Q: What is the target?

A: A bacterial CoA pyrophosphatase, possibly just one domain of it.

Q: Here is the target: MTTAIADELRRRLAGDEASANVDLAHETEAAVLVPLFLVGEELHAVFTKRREDMRRHPGEISFPGGRRDHEREPLQTTALREAEEEVGLTPASVELVGTLAPVRTFVTGYVIYPHVGLIPRPDTDWVVSENEVAQVMELPLKALVAGFDKRPVTRRGMTWSTDSYVVGDHFIWGATARILGDLLERIGPLGSA

And the starting two-helix minibinder: SEEERLREFQEGFDQMMNDYYDELFYFLDDPEERFADEGLTDEELEDKVFLIFLRRFLKKFLR

Predicted starting complex, target first:
């Protein structure tokens, strides 16, 4: 069963690896893991939510991830290592099925490489990094699709329109929404089942 | 037309703001190690980055 969905995900996520790119060793490279699992036929994704008392990005929702430990660490290794550190996800349990478009910054020289991994349905509590993670969320892709809209956000007196996903009281925007949107576009009907 | 120009400006502004906050989302995850020598507060650093994005946006629409 997971093998059939893994093959379909691989097919849909097959793409332009050149943008994934290995040519950027002089920039700060980071990776995120986009963990997916099935409940019946419905795909769910795993997100983290930052603690509200953190100085930076309190309460923000993101995929697990982080920076390379060193220049030679493969980015897929970075994604798996950070996911284990943040939510206790065992790397061996993750079947990597593809990548999504990198997210590049203009000023600080960051490049974020999203990796999509199929995991077994979680059946125990997540083991979180208590210093950083307030909550781990398992959200159905169907609910995320239904919760998409362009919504106003206001920061420091400026209001603008942003792509966002709302499920319950969870508001997903920014780079996380950009990565999620790329995923949902590529996997098509698999996100609507 | 004037309506088209306003629409293009608003869309460009929205894009600039989204790009700027993408920058902050990943950048400020480790700002202390990267910019510690500059002595800026978080707000001052955010303002510095914002001005770069704003200048780029204005060059596009004021030319």
């Amino acid at each position: 069963m997971t093998t059939a969905i893994a093959d379909e995900l691989r097919r849909r996520l097959a793409g332009d690896e050149a943008s994934a790119n290995v040519d950027l060793a002089h920039e700060t490279e980071a990776a995120v893991l986009v963990p997916l699992f099935l409940v019946g036929e419905e795909l769910h994704a795993v997100f983290t939510k930052r603690r509200e008392d953190m100085r930076r990005h309190p309460g923000e929702i993101s995929f697990p991830g982080g920076r390379r430990d060193h220049e030679r660490e493969p980015l897929q290794t970075t994604a798996l290592r950070e996911a284990e550190e943040e939510v206790g996800l065992t790397p061996a349990s993750v079947e990597l099925v593809g990548t999504l478009a990198p997210v590049r910054t203009f000023v600080t020289g960051y490049v974020i490489y999203p990796h999509v991994g199929l995991i077994p349905r979680p059946d125990t509590d997540w083991v979180v990094s208590e210093n950083e993670v307030a909550q781990v969320m398992e959200l159905p892709l169907k609910a995320l699709v239904a919760g998409f809209d362009k919504r106003p956000v206001t920061r420091r007196g400026m209001t603008w329109s942003t792509d966002s996903y709302v499920v319950g009281d969870h508001f997903i925007w920014g780079a996380t929404a950009r990565i999620l949107g790329d995923l949902l576009e590529r996997i098509g009907p698999l996100g609507s089942a | 037309s004037e309506e088209e120009r306003l629409r293009e400006f608003q869309e460009g502004f929205d894009q600039m703001m989204n790009d700027y906050y993408d920058e902050l989302f990943y950048f400020l995850d480790d700002p202390e190690e990267r910019f510690a020598d500059e002595g800026l507060t978080d707000e001052e650093l955010e303002d510095k980055v914002f001005l770069i994005f704003l200048r780029r946006f204005l060059k596009k629409f004021l030319r």

Where does it sit?

A: Across target strands and loops, including Arg55 to His57, Arg104 to Thr108 and Arg155 to Thr162, and against helical Ala175 and Arg178. All structures and effects here are computed predictions about the interface, not measurements.

Q: With that binder as the reference, where is its Tyr26Trp/Pro31Phe mutant predicted to land?

A: On par. The larger Trp26 keeps target Ile112 and trades Ala175 for Val32, Gly65 and Gly66. Position 31 leaves target Arg56 for Val107 and Thr108. Lost hydrogen bonds to target Ser161 may offset the new packing.

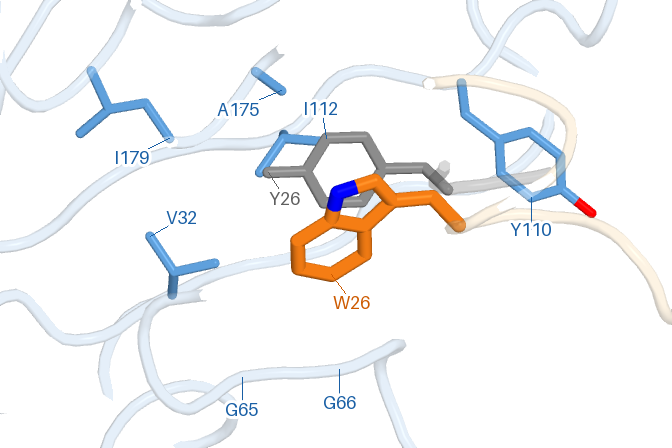
Tyr26Trp near target Val32, Gly65 and Ile112, with the old side chain gray, the new orange and target residues blue. Here and below, any dashes link polar atoms that lie close in one sampled model; the text counts only contacts that most of the models share.

Q: Would Asp22Asn/Ile52Glu hurt the binder's grip?

A: Yes, it is predicted to weaken binding. Neutral Asn22 keeps the hydrogen bond to target Ala175's backbone but loses the salt bridge to Arg178. Glu52 puts a charge against the target's nonpolar Val107. Either could be responsible.

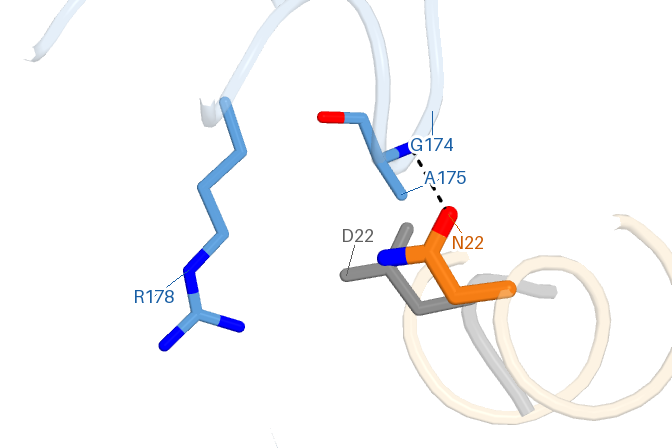
Asp22Asn beside target Gly174, Ala175 and Arg178.

Q: Good or bad for predicted binding: Asp14Glu/Leu28Phe?

A: Bad. The longer Glu14 loses contact with target Trp160 and a hydrogen bond to Ser161's backbone. Phe28 reaches target Arg56, where leucine only grazed His57, but that apparently does not compensate.

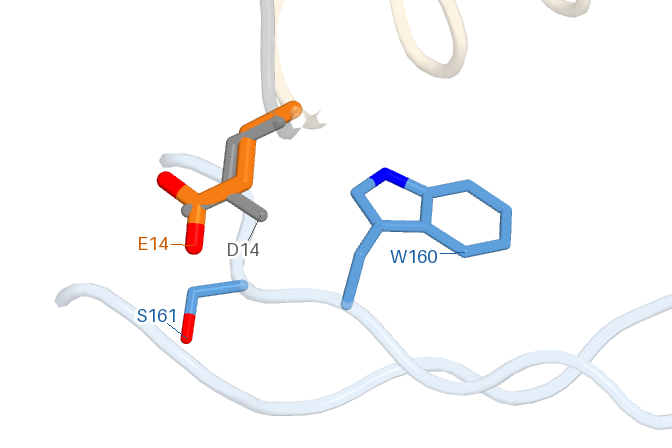
Asp14Glu beside target Trp160 and Ser161.

Q: Say we engineer in Glu46Leu/Phe53Arg. Gain, loss or no real change?

A: No real change is predicted. Leu46 swaps a salt bridge with target Arg156 for packing, and Arg53 keeps target Phe106 but loses Val107. Binder Tyr20 gains a hydrogen bond to Arg156, perhaps compensating.

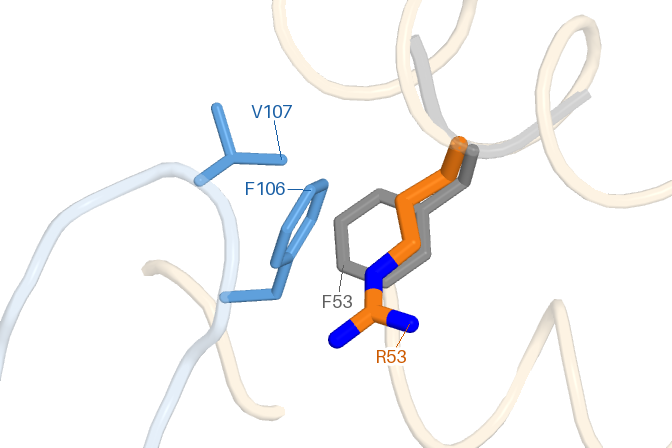
Phe53Arg beside target Phe106 and Val107.

Q: Tighter or looser after Leu28Gln/Phe53Leu?

A: Neither, by prediction. The binder shifts, bringing Gln28 against target Tyr110. Leu53 still contacts target Phe106 and Val107, suggesting that a ring is dispensable here.

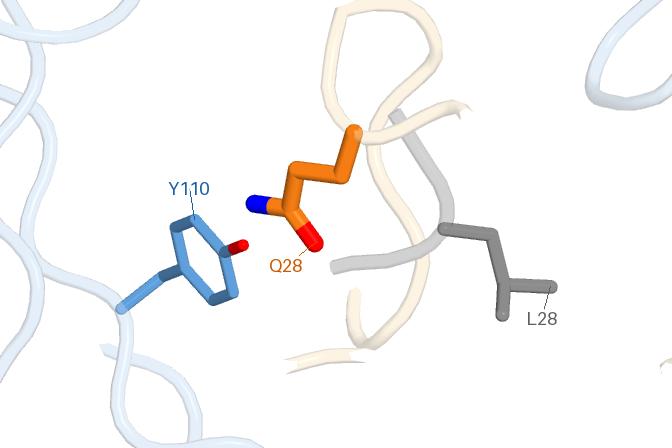
Leu28Gln near target Tyr110, with the old binder laid onto the new pose.

Q: Where should Tyr26Trp/Phe53Tyr land relative to the reference?

A: Above it, in the prediction, so it becomes the reference. Trp26 keeps target Ile112 and Ala175 and adds Val32 and Thr105, while Tyr53 retains Phe106 and Val107. The indole plausibly fills this largely nonpolar pocket better, though the earlier Trp26 mutant only held level, so it cannot take sole credit.

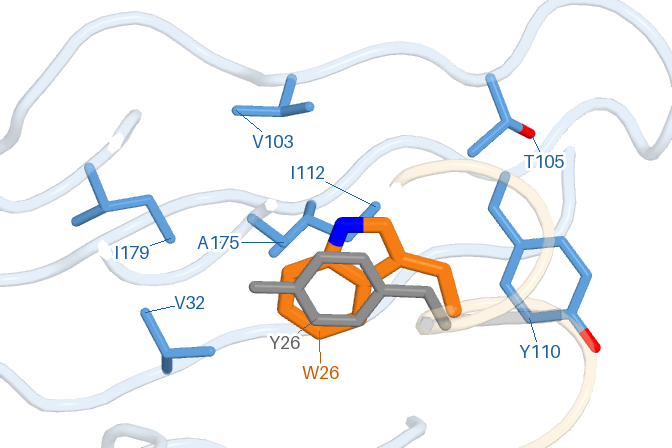
Tyr26Trp among target Val32, Thr105, Ile112 and Ala175.

Q: Would Asn18Leu/Trp26Val hurt?

A: Yes, predicted binding is far weaker. Leu18 cannot make asparagine's hydrogen bonds to target Trp160, Ser161 and Thr162, and rests against Arg178 instead. Little Val26 touches only target Tyr110, giving up the pocket. Both losses probably matter.

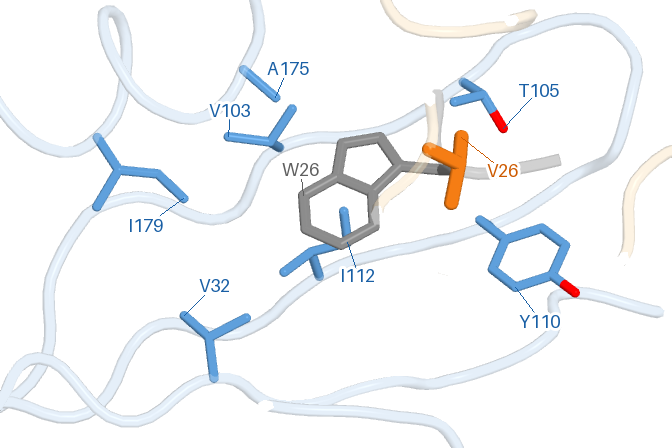
Trp26Val among target Val32, Tyr110, Ile112 and Ala175.

Q: Is Glu23Ala/Pro31Phe good or bad for binding?

A: Good, as modelled, and both substitutions join the reference. Glu23 was hydrogen-bonded along the target's Thr105 to Thr108 loop, whereas Ala23 makes no lasting contact. The binder shifts: Phe31 meets target Tyr110, where proline only brushed Arg56, and binder Gln15 and Met16 reach target Phe106. Shedding a confined charge and a helix-disrupting proline may permit a better fit, but their shares are unresolved.

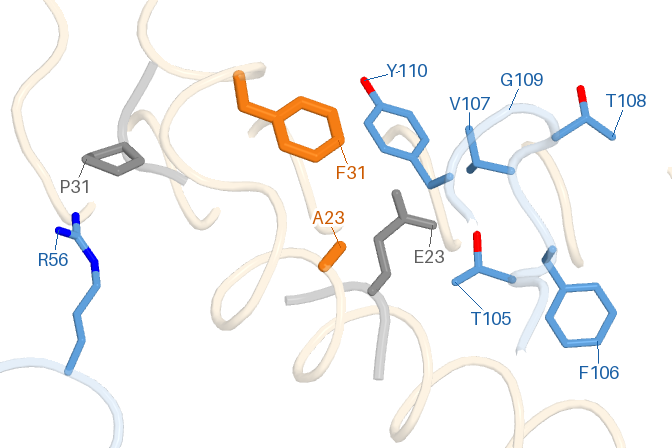
Glu23Ala/Pro31Phe with target Arg56 and the stretch from Thr105 to Tyr110.

Q: Suppose we introduce Leu24Phe/Tyr53Phe. Gain or loss?

A: A predicted loss. Phe24, like leucine, hardly reaches the target, skimming Arg56 and His57. Phe53 lacks the hydroxyl that bonded to target Thr105, and binder Asp29 loses its salt bridge to target Arg67. This mutant alone cannot assign blame.

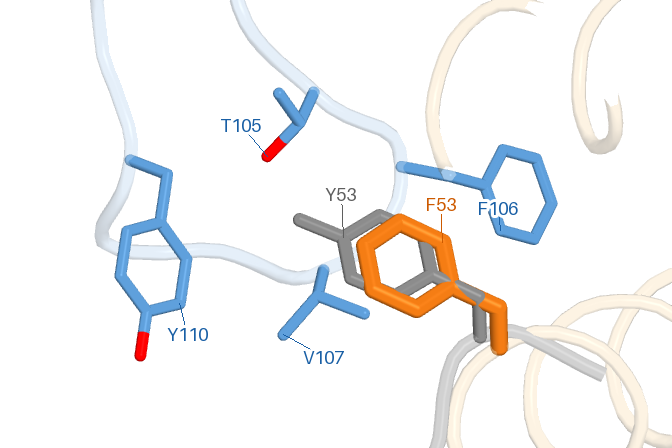
Tyr53Phe beside target Thr105, Phe106 and Val107.

Q: Tighter or looser with Asn18Thr/Tyr53Phe?

A: Neither, in the model. Threonine's hydroxyl preserves the hydrogen bonds to target Trp160 and Thr162, which leucine could not. Phe53 still lies against target Thr105 and Val107, so its missing hydrogen bond seems to cost little.

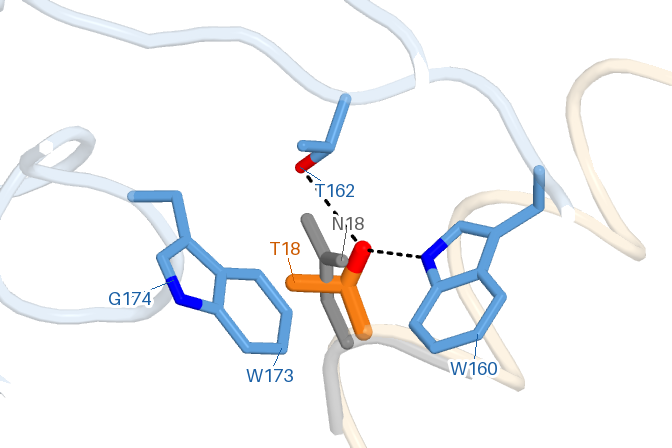
Asn18Thr among target Trp160, Thr162, Trp173 and Gly174.

Q: Where is Leu24Phe/Glu32Gln expected to land?

A: Below the reference. Phe24 again only skims target Arg56 and His57, and Gln32 loses glutamate's faint contact with Arg56. Both Phe24 mutants also lose binder Phe27's contact with target Val111, hinting that the extra bulk disturbs neighboring packing.

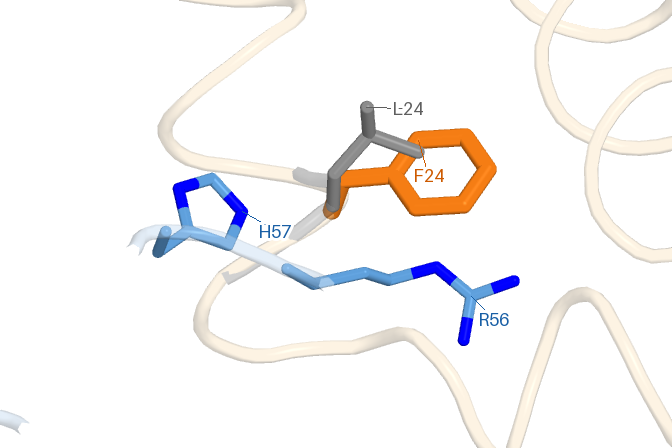
Leu24Phe near target Arg56 and His57.

Q: Would Asp19Glu/Leu28Phe hurt the grip?

A: Yes, weaker binding is predicted. Asp19 holds target Phe106's backbone by a hydrogen bond and Arg178 by a salt bridge. Glu19 loses both despite its identical charge, suggesting that length matters. Phe28 contacts target Arg56 as leucine does, but appears in a losing mutant again and may share the blame.

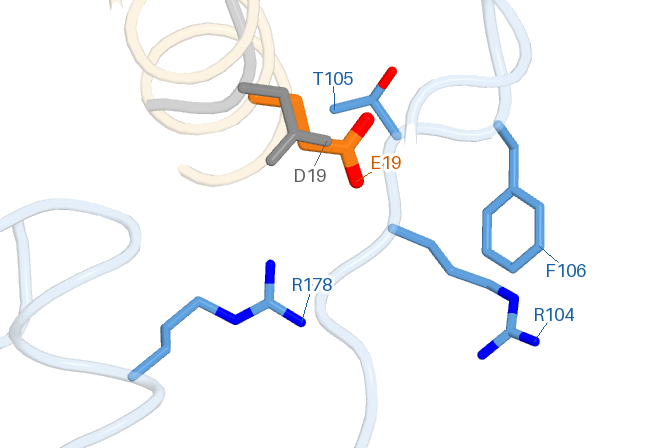
Asp19Glu near target Thr105, Phe106 and Arg178.

Q: Good or bad: Met17Ile/Leu51Glu?

A: Neither, by prediction. Isoleucine supplies similar nonpolar contact with target Met158 and Trp160. Position 51 has no persistent target contact either way, which may explain why it tolerates a charge.

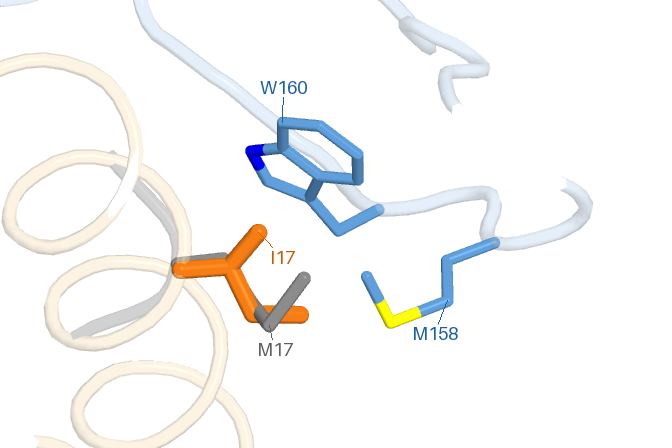
Met17Ile against target Met158 and Trp160.

Q: Say we make Asp19Tyr/Phe31Glu. What happens to binding?

A: A predicted loss. Tyr19 lies against target Thr105, Phe106 and Arg178 but forfeits aspartate's hydrogen bond and salt bridge, as Glu19 did. Glu31 stays on target Tyr110 and adds a hydrogen bond, though giving up its ring may also cost something.

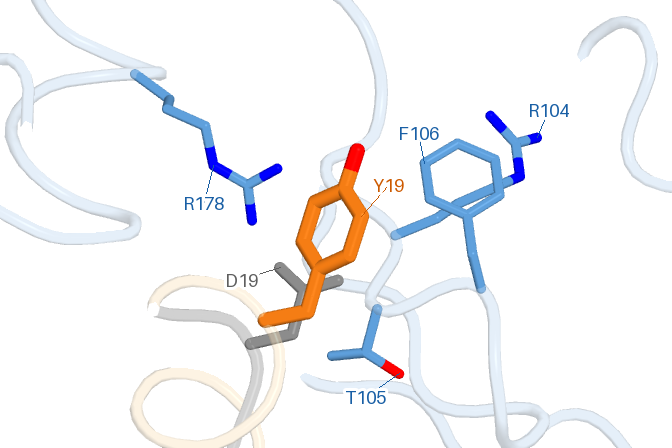
Asp19Tyr near target Thr105, Phe106 and Arg178.

Q: Tighter or looser after Asp47Ser/Phe57His?

A: Looser, as computed. Ser47 loses the salt bridge to target Arg156, and binder position 57 loses its slight contact with target Phe106. The missing charge seems the likelier cause, though it is not isolated.

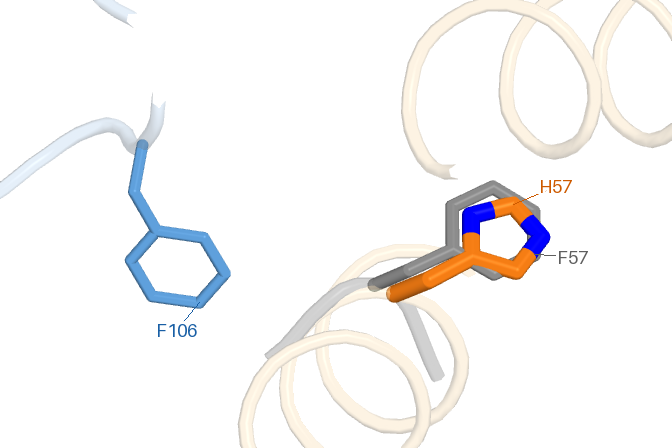
Phe57His near target Phe106.

Q: Where does Met17Gln/Glu46Gln land?

A: Below the reference, in the prediction. Gln17 still meets target Met158 and Trp160, but brings a polar amide to a greasy surface. Gln46 gives up salt bridges to target Arg55, Arg56 and Arg156. Leu46 was tolerated earlier, but glutamate then bridged only Arg156, so its charge may matter more in this pose.

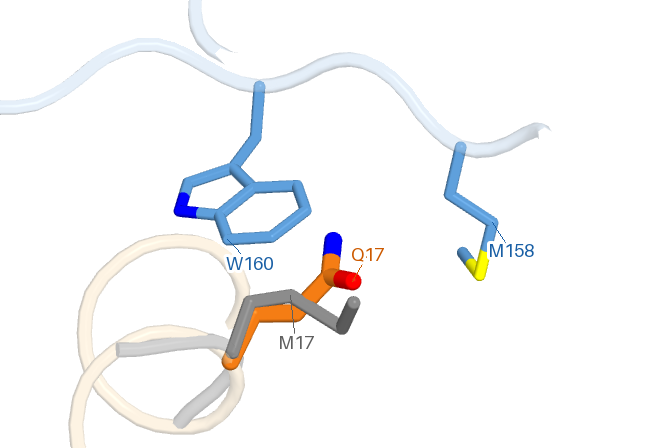
Met17Gln against target Met158 and Trp160.

Q: Would Asp42Glu/Tyr53Phe hurt?

A: No, predicted binding holds steady. Glu42 keeps the salt bridges to target Arg55 and Arg56, whose flexible side chains presumably accommodate its length. Phe53 loses the hydrogen bond to target Thr105 but contacts Thr105, Phe106 and Val107.

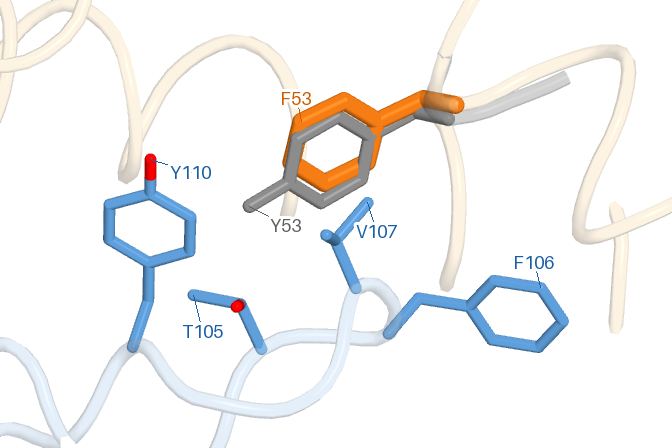
Tyr53Phe against target Thr105, Phe106 and Val107.

Q: Which design comes out best?

A: The one carrying Glu23Ala/Tyr26Trp/Pro31Phe/Phe53Tyr, predicted to bind far better than the start, with a confidently modelled interface.

Its sequence is: SEEERLREFQEGFDQMMNDYYDALFWFLDDFEERFADEGLTDEELEDKVFLIYLRRFLKKFLR

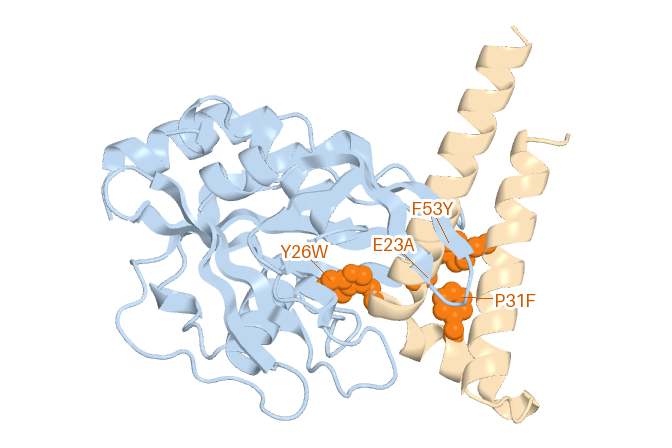
The final complex, with the target pale blue, the binder pale orange and the changed side chains as orange spheres.

Q: What does this target want from a binder?

A: On the first helix, the predictions favor a large aromatic at 26 against target Val32 and Ile112, flanked by binder Phe25 and Phe27, and a small residue at 23 combined with phenylalanine at 31 on target Tyr110. They favor nonpolar 17 on target Met158 and Trp160, a small hydrogen-bonding residue at 18 for Trp160 and Thr162, and aspartate at 19 for Phe106's backbone and Arg178.

On the second helix, they favor acids at 42, 46 and 47 facing target Arg55, Arg56 and Arg156, while 51 and 53 look permissive. With the caveat that substitutions came in pairs, they argue against phenylalanine at 24 or 28, lengthening Asp14 or Asp19, neutralizing Asp22 or Asp47, a polar 17, a charged 52, and especially a greasy 18 together with a small 26.